# A nanobody against a Peribacillus HTH domain-containing protein

The target was an HTH domain-containing protein from Peribacillus.

Target sequence: MGLLVIGIPSTDANERVSAITQALNNEFGIPVETISLFSNLESEDIKKFMKENDSLSIEKRYKLAVTVLFLHYICK

Starting nanobody, numbered sequentially along the chain: QVQLVETGGGLVQPGGSLRLSCTASGFTFSGQVVTWYRQAPGKQRELVAVIINSGGLTNYTDSVRGRFTISRDNTKNMVYLQMNSLKPEDTAVYYCNVSKFDSWGQGTQVTVSS

A model of the two together, with the target as the first chain:
């Protein structure tokens, strides 16, 4: 009956990273160009990821995730 | 109203230095992401430097890294761009911007020429 899987999120990690990226841009006023500088990713790759959450390689998603979590923490 | 005013531009020889100032009215820079952009004739506006929050985390586009320094003085409500080792390719109108307000001033002209 309904699988309760403790510790495994029901939401894709990509969706969480995308939501944080969008919050940095929309709520904290951090331009995509700034996220690009800190992540060493191209701005166009970041923009595409926010539209299509599966458009980045695993390595690039990791770089983005680390960057946006860090920026989100210091902007609070 | 929120207003941003850039000052400190001028004519300088290659290798010289200038310090640009950005003054805000209607809000404080503390807690804001502040960015310097520049636009040379016939080119798109490009990011130069950014300073994030009151903790002073900064970053720079590669062409200015090591030569330019962005800083914030919260007691004076000012943001600065110290520009050293200036080159002719640094010639542009420089703007400060707070993205949250999407407001731009007239900018300040920097000209690097013999």
């Amino acid at each position: 009956m309904g699988l309760l899987v403790i510790g495994i999120p029901s939401t894709d990690a990509n969706e969480r990273v995308s939501a944080i990226t969008q919050a940095l841009n929309n709520e904290f006023g951090i331009p995509v160009e700034t996220i690009s500088l800190f992540s060493n990713l191209e701005s166009e790759d970041i923009k595409k990821f926010m539209k299509e959450n599966d458009s980045l390689s695993i390595e690039k998603r990791y770089k983005l995730a680390v960057t946006v979590l860090f920026l989100h923490y210091i902007c609070k | 109203q929120v207003q941003l005013v850039e000052t400190g531009g001028g004519l300088v020889q290659p290798g010289g230095s200038l310090r640009l100032s950005c003054t805000a009215s209607g809000f404080t820079f503390s807690g804001q992401v502040v960015t310097w952009y520049r636009q040379a004739p016939g080119k798109q506006r490009e990011l130069v430097a950014v300073i994030i929050n009151s903790g002073g985390l900064t970053n720079y586009t590669d062409s200015v890294r090591g030569r330019f320094t962005i800083s914030r003085d919260n007691t004076k409500n000012m943001v600065y761009l110290q520009m050293n080792s200036l080159k002719p390719e640094d010639t542009a109108v420089y703007y400060c911007n707070v993205s949250k307000f999407d407001s731009w001033g007239q900018g300040t002209q920097v000209t690097v020429s013999s």

All structures and outcomes here were computed, and none was measured in an experiment.

## CDR2 and the CDR3 contact with a target loop

The first mutant carried G55S, at a CDR2 glycine that had no consistent contact with the target. The swap was predicted to be harmless but brought no gain, so the starting design remained the current lead. The new serine only grazed target Ile74, probably too lightly to matter.

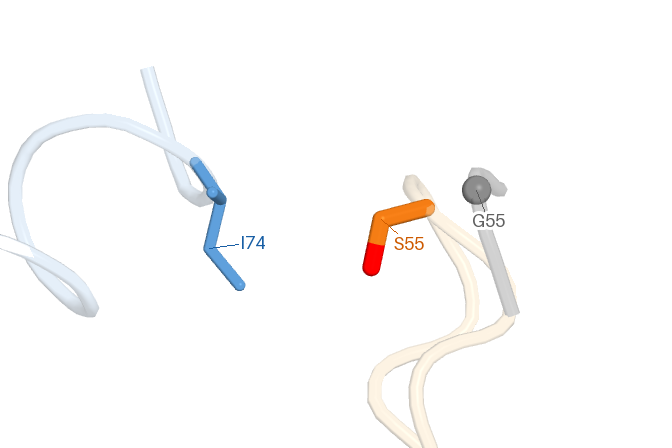
G55S beside target Ile74, with the old side chain in gray, the new one in orange and the target in blue. Each close-up shows one of several predicted models, with close polar atoms joined by dashes; the discussion ignores those that don't recur across predictions.

S99Y+K100S changed CDR3. Binder Ser99 had hydrogen-bonded to the backbone of target Gly29 and rested against that residue and Pro31, both in a loop, while binder Lys100 brushed the same glycine. The mutant was less likely to bind, by the model, and was dropped. It could not be placed reliably on the target, so its contacts were unknown. A tyrosine ring may have been too large for a site so near the target's main chain, though neither swap was tested alone.

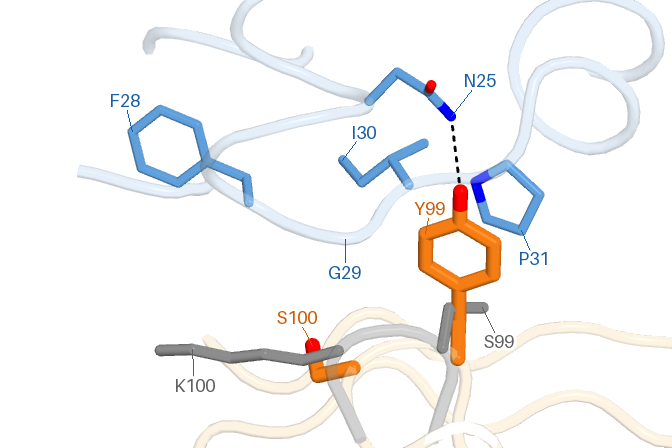
S99Y+K100S near target Asn25 and the stretch from Phe28 to Pro31.

I52V+N59L+S99N+K100R altered the same CDR3 pair along with two CDR2 residues: Ile52, which lay against target Phe38, and Asn59, which met target Leu37 and Phe38. The set was predicted to be very harmful and was not kept. No dependable binding geometry emerged. Shortening the isoleucine could have loosened the packing on the target helix while the larger CDR3 residues crowded the loop, but the effects could not be separated.

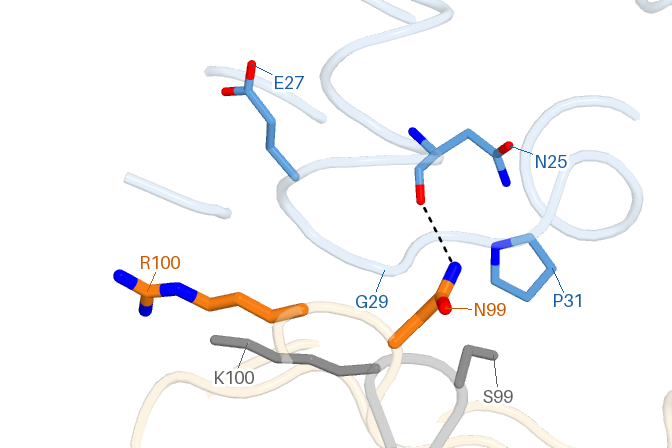
The S99N and K100R swaps with target Asn25, Glu27, Gly29 and Pro31.

N59S+S99H again replaced the binder asparagine on target Leu37 and Phe38 and the binder serine bonded to target Gly29. By the model, this mutant was less likely to bind, and the current lead stood. Its position on the target was uncertain. Serine may have been too short to reach the helix, or histidine too bulky beside the loop.

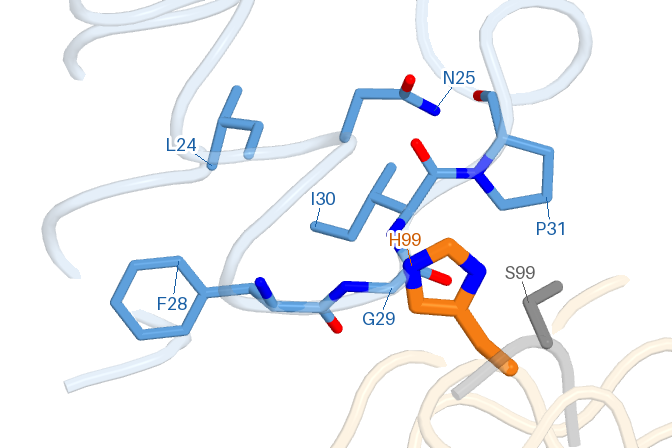
S99H, with the mutant laid onto the earlier design's pose, near target Asn25, Gly29, Ile30 and Pro31.

I52M+N59I was confined to CDR2, where both original residues touched target Phe38 and Asn59 also reached target Leu37. The pair was predicted to be strongly harmful and was discarded. With no convincing complex to inspect, the reason remained a guess. Both new side chains were hydrophobic, as was this patch, so shape may have been the difficulty: methionine is long and flexible, and isoleucine branches close to the backbone.

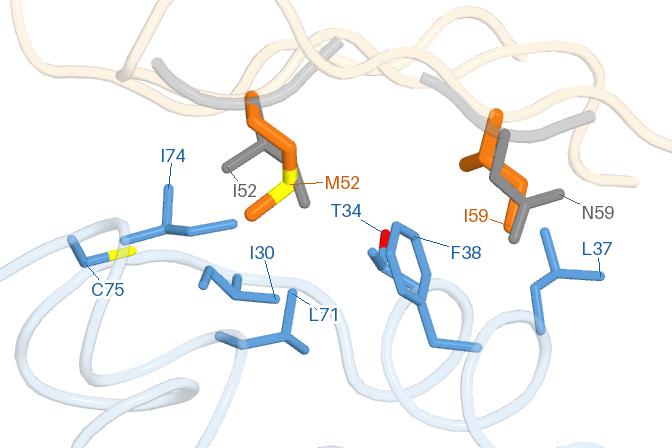
I52M+N59I among target residues including Leu37, Phe38 and Ile74.

## Around target Ile30, Thr34 and Phe38

V33T replaced a CDR1 valine that sat against target Ile30. The swap was predicted to be helpful, and this mutant became the current lead. Threonine has nearly the shape of valine, with a hydroxyl in place of one methyl, and it kept the contact. Binder Ile52 now also reached target Ile30, while binder Ser99 lost its hydrogen bond to target Gly29. A small resettling of the interface may have gained more in hydrophobic packing than that bond had been worth.

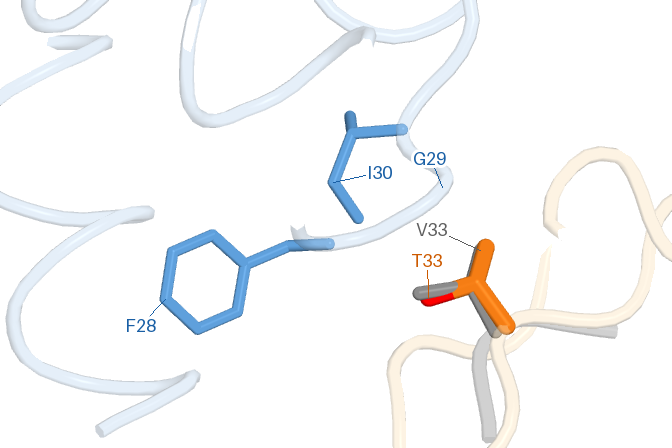
V33T beside target Phe28, Gly29 and Ile30.

I52F changed only binder Ile52, which by then nestled among target Ile30, Phe38 and Ile74. The mutant was less likely to bind, by the model, so isoleucine stayed. No trustworthy placement was found for it. Phenylalanine is amply hydrophobic, which suggested that its broad, rigid ring fitted poorly in the space between the target's side chains.

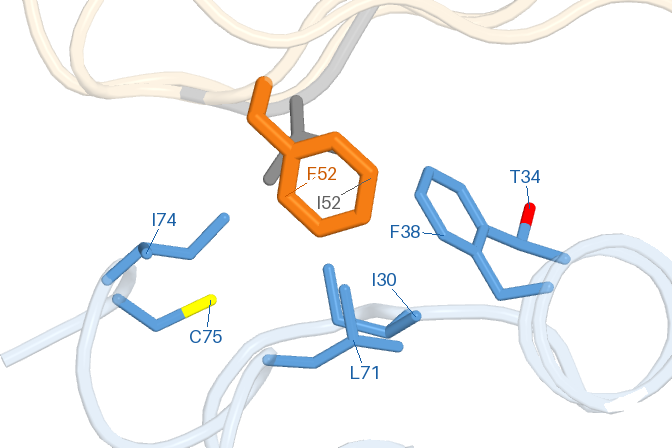
I52F surrounded by target residues including Ile30, Phe38 and Ile74.

T35H+V50S+N53Y+N59F spanned CDR1 and CDR2. Binder Thr35 had skimmed target Pro31 and Thr34, and binder Val50 had leaned on that Thr34. Binder Asn53 had hydrogen-bonded to the backbone of target Ile74, and binder Asn59 had covered target Leu37 and Phe38. The combination was predicted to be very harmful and was set aside. It gave no reliable contacts to read. The added rings could have crowded the interface while serine removed nonpolar surface, but no single swap could be blamed.

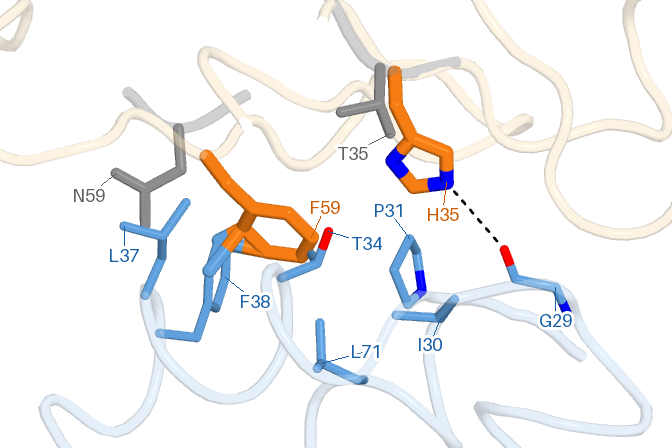
The N59F and T35H swaps near target Pro31, Thr34, Leu37 and Phe38.

## CDR3 and the surface around target Gly29 and Ile30

In Q32R+N53I+S99G+K100L, binder Gln32 had no regular partner, and binder Asn53 held the bond to target Ile74. In CDR3, Ser99 lay on target Gly29 and Pro31, and Lys100 lightly touched target Glu27 and Gly29. The mutant was about as likely to bind as the current lead, by the model, and was not adopted. Binder Arg32 and Ile53 made no lasting contact, and Gly99 only grazed the loop, but Leu100 settled against target Glu27, Phe28 and Gly29. That new packing may have offset the contacts given up.

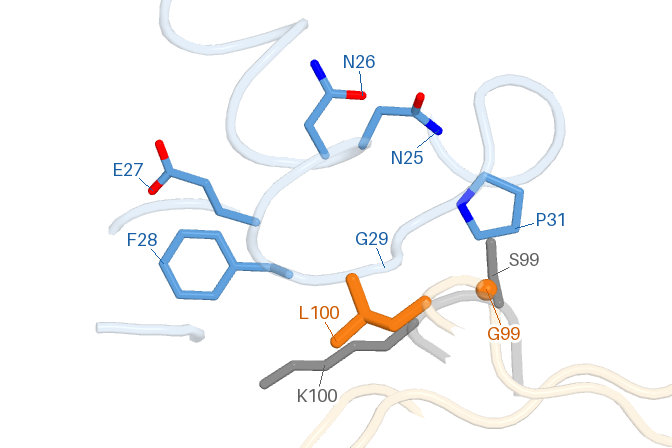
The K100L and S99G swaps beside target Glu27, Phe28, Gly29 and Pro31.

S99G+K100N changed just the CDR3 pair, the serine on target Gly29 and Pro31 and the lysine loosely beside target Glu27 and Gly29. This mutant was more likely to bind, by the model, and took over as the current lead. Binder Gly99 scarcely met the loop, while Asn100 pressed against target Gly29 and hydrogen-bonded to the backbone of target Asn25. In CDR2, Asn53 traded its bond to target Ile74 for packing against target Cys75. A short amide suits exposed backbone, and glycine may have given it room to approach, though the credit belonged to the pair.

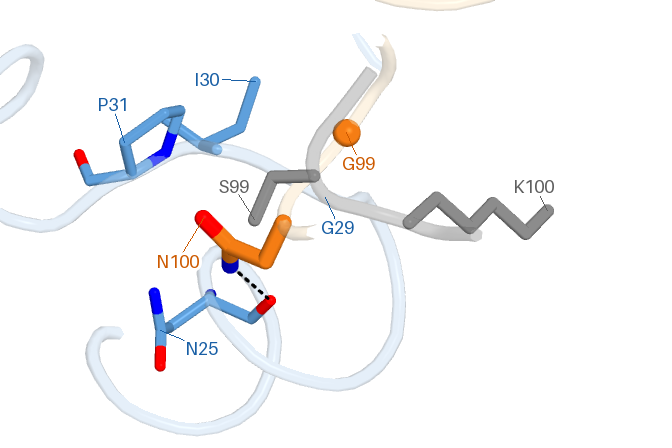
S99G+K100N, with the old binder laid onto the new pose, beside target Asn25, Gly29, Ile30 and Pro31.

T33I+G99D replaced the binder threonine on target Ile30 and the binder glycine that skimmed target Gly29 and Pro31. The swaps were predicted to be severely harmful, and neither was retained. The mutant found no well-defined position. Aspartate may have forced a charge against an uncharged stretch of loop, and isoleucine may have overfilled a site that had accommodated valine and threonine.

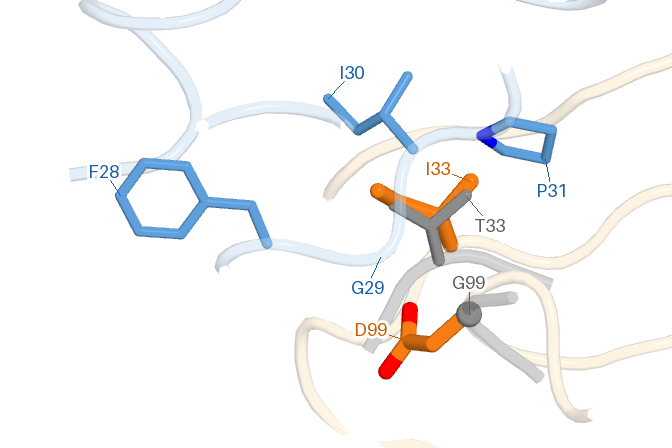
T33I+G99D with target Phe28, Gly29, Ile30 and Pro31.

I52M+N100S exchanged binder Ile52, then on target Ile30 and Phe38, and binder Asn100, which bonded to target Asn25 and lay against Gly29. The mutant was less likely to bind, by the model, and the current lead was unchanged. Methionine kept the isoleucine's partners, and binder Ser54 gained a hydrogen bond to the backbone of target Ile74. Binder Ser100, however, lost the bond to target Asn25 and hardly reached Gly29. That loss was the most visible explanation, although methionine could also have contributed.

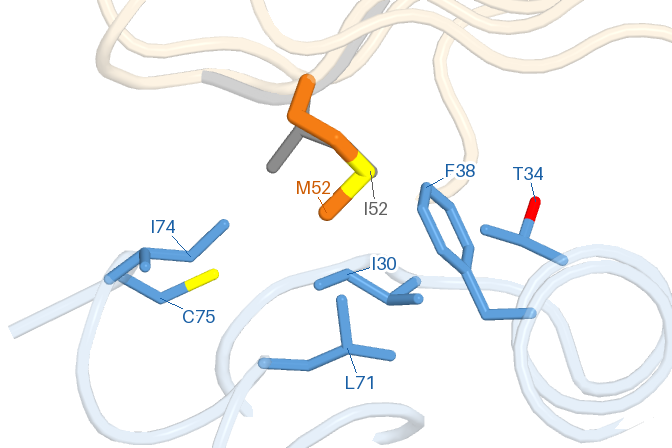
The I52M swap among target residues including Ile30, Phe38 and Ile74.

## CDR2 against the target helices

F29L+S54A+G55S+L57Y altered binder Phe29, Ser54 and Gly55, none in steady contact, together with Leu57, which rested on target Phe38 and Phe70. The set was predicted to be helpful and was carried forward whole. Binder Tyr57 kept both phenylalanines and extended to target Ile74, which Ser55 brushed, while Leu29 and Ala54 stayed unengaged. Binder Ile52 also picked up target Ile74, and binder Asn53 hydrogen-bonded to the backbone of target Cys75. A larger ring on this aromatic, hydrophobic surface was a plausible cause, especially as G55S alone had been neutral in the starting design, but L57Y was never isolated.

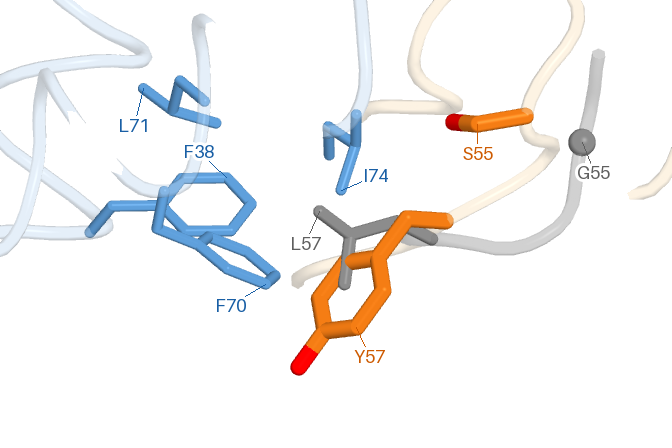
The L57Y and G55S swaps with target Phe38, Phe70, Leu71 and Ile74.

N53G+F101R removed the binder asparagine that touched target Cys75 and bonded to its backbone, and replaced a CDR3 phenylalanine with no stable target contact. By the model, the mutant was more likely to bind, and it became the current lead. Binder Gly53 made only a glancing contact with target Cys75, and Arg101 found no steady partner. The new contacts lay elsewhere in the binder: Ile52 reached target Cys75, Ser55 hydrogen-bonded to the backbone of target Ile74, and Asn100 again lay against target Gly29. Glycine may have let CDR2 settle closer to the helix, though an indirect effect of the arginine could not be excluded.

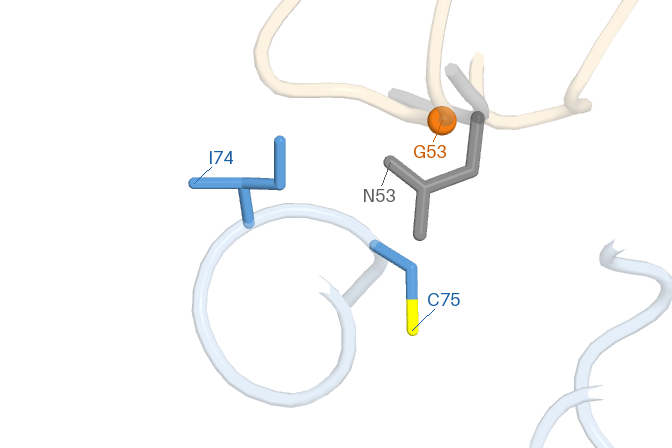
The N53G swap beside target Ile74 and Cys75.

V50L+I52Q changed binder Val50, on target Thr34, and binder Ile52, now enclosed by target Ile30, Phe38, Ile74 and Cys75. The pair was predicted to be very harmful and was rejected. The complex was too uncertain to show new contacts. Burying a polar amide among those nonpolar side chains was probably costly, and leucine may have needed more room than valine.

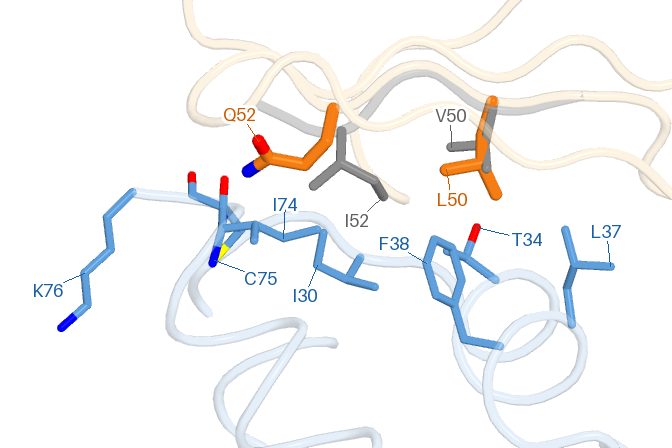
V50L+I52Q, with the mutant laid onto the earlier design's pose, near target Ile30, Thr34, Phe38, Ile74 and Cys75.

V50S+I52D replaced the same binder residues, the valine on target Thr34 and the isoleucine in the hydrophobic cluster around target Phe38. This mutant was far less likely to bind, by the model, and the current lead held. It too lacked a credible placement. Aspartate would have had to shed water with no opposite charge in that cluster to compensate, and serine offered less packing surface than valine.

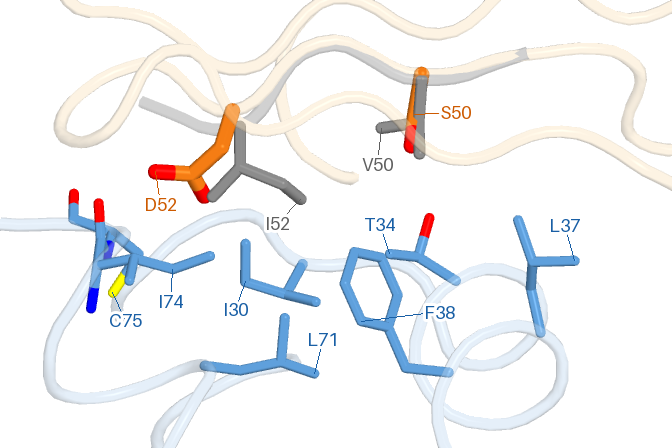
V50S+I52D, with the mutant laid onto the earlier design's pose, near target Ile30, Thr34, Phe38, Ile74 and Cys75.

## The whole interface

The best design carried F29L+V33T+N53G+S54A+G55S+L57Y+S99G+K100N+F101R. It was far more likely to bind than the starting nanobody, by the model, and its interface was predicted with confidence.

Final sequence: QVQLVETGGGLVQPGGSLRLSCTASGFTLSGQTVTWYRQAPGKQRELVAVIIGASGYTNYTDSVRGRFTISRDNTKNMVYLQMNSLKPEDTAVYYCNVGNRDSWGQGTQVTVSS

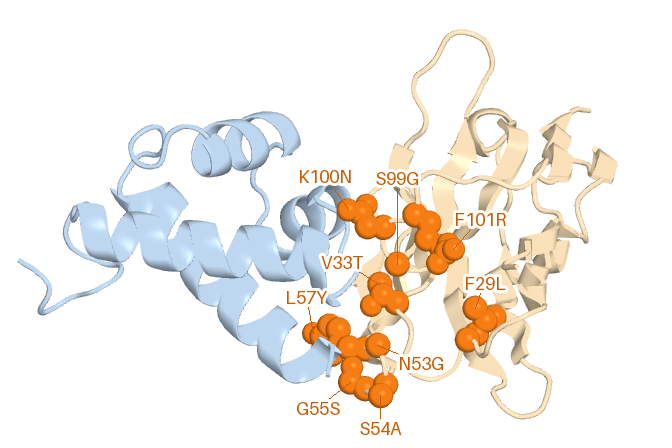
The whole final complex, with the target in pale blue, the binder in pale orange and the side chains that differ from the start as orange spheres.

The predictions favored a binder that covered the target's hydrophobic helical surface with CDR2. Binder Ile52 sat at the center, against target Ile30, Phe38, Ile74 and Cys75, and the ring of binder Tyr57 spread across target Phe38, Phe70 and Ile74. Binder Val50 and framework Leu47 supplied aliphatic packing at target Thr34, and binder Asn59 remained on target Leu37 and Phe38.

Around that core, the predictions favored small residues and short, neutral polar side chains. Binder Thr33 lay on target Ile30, while binder Ser55 and Asn100 hydrogen-bonded to the target backbone at Ile74 and Asn25, respectively. Glycines at binder positions 53 and 99 perhaps allowed the loops to fit more closely.

The predictions argued against an aromatic ring at binder position 52, and every other mutant that replaced this isoleucine also fared worse, the polar and charged ones by a wide margin. Replacing binder Val50 or Asn59, or putting anything larger than serine at binder position 99, likewise looked best avoided, although those swaps were only ever tested alongside others.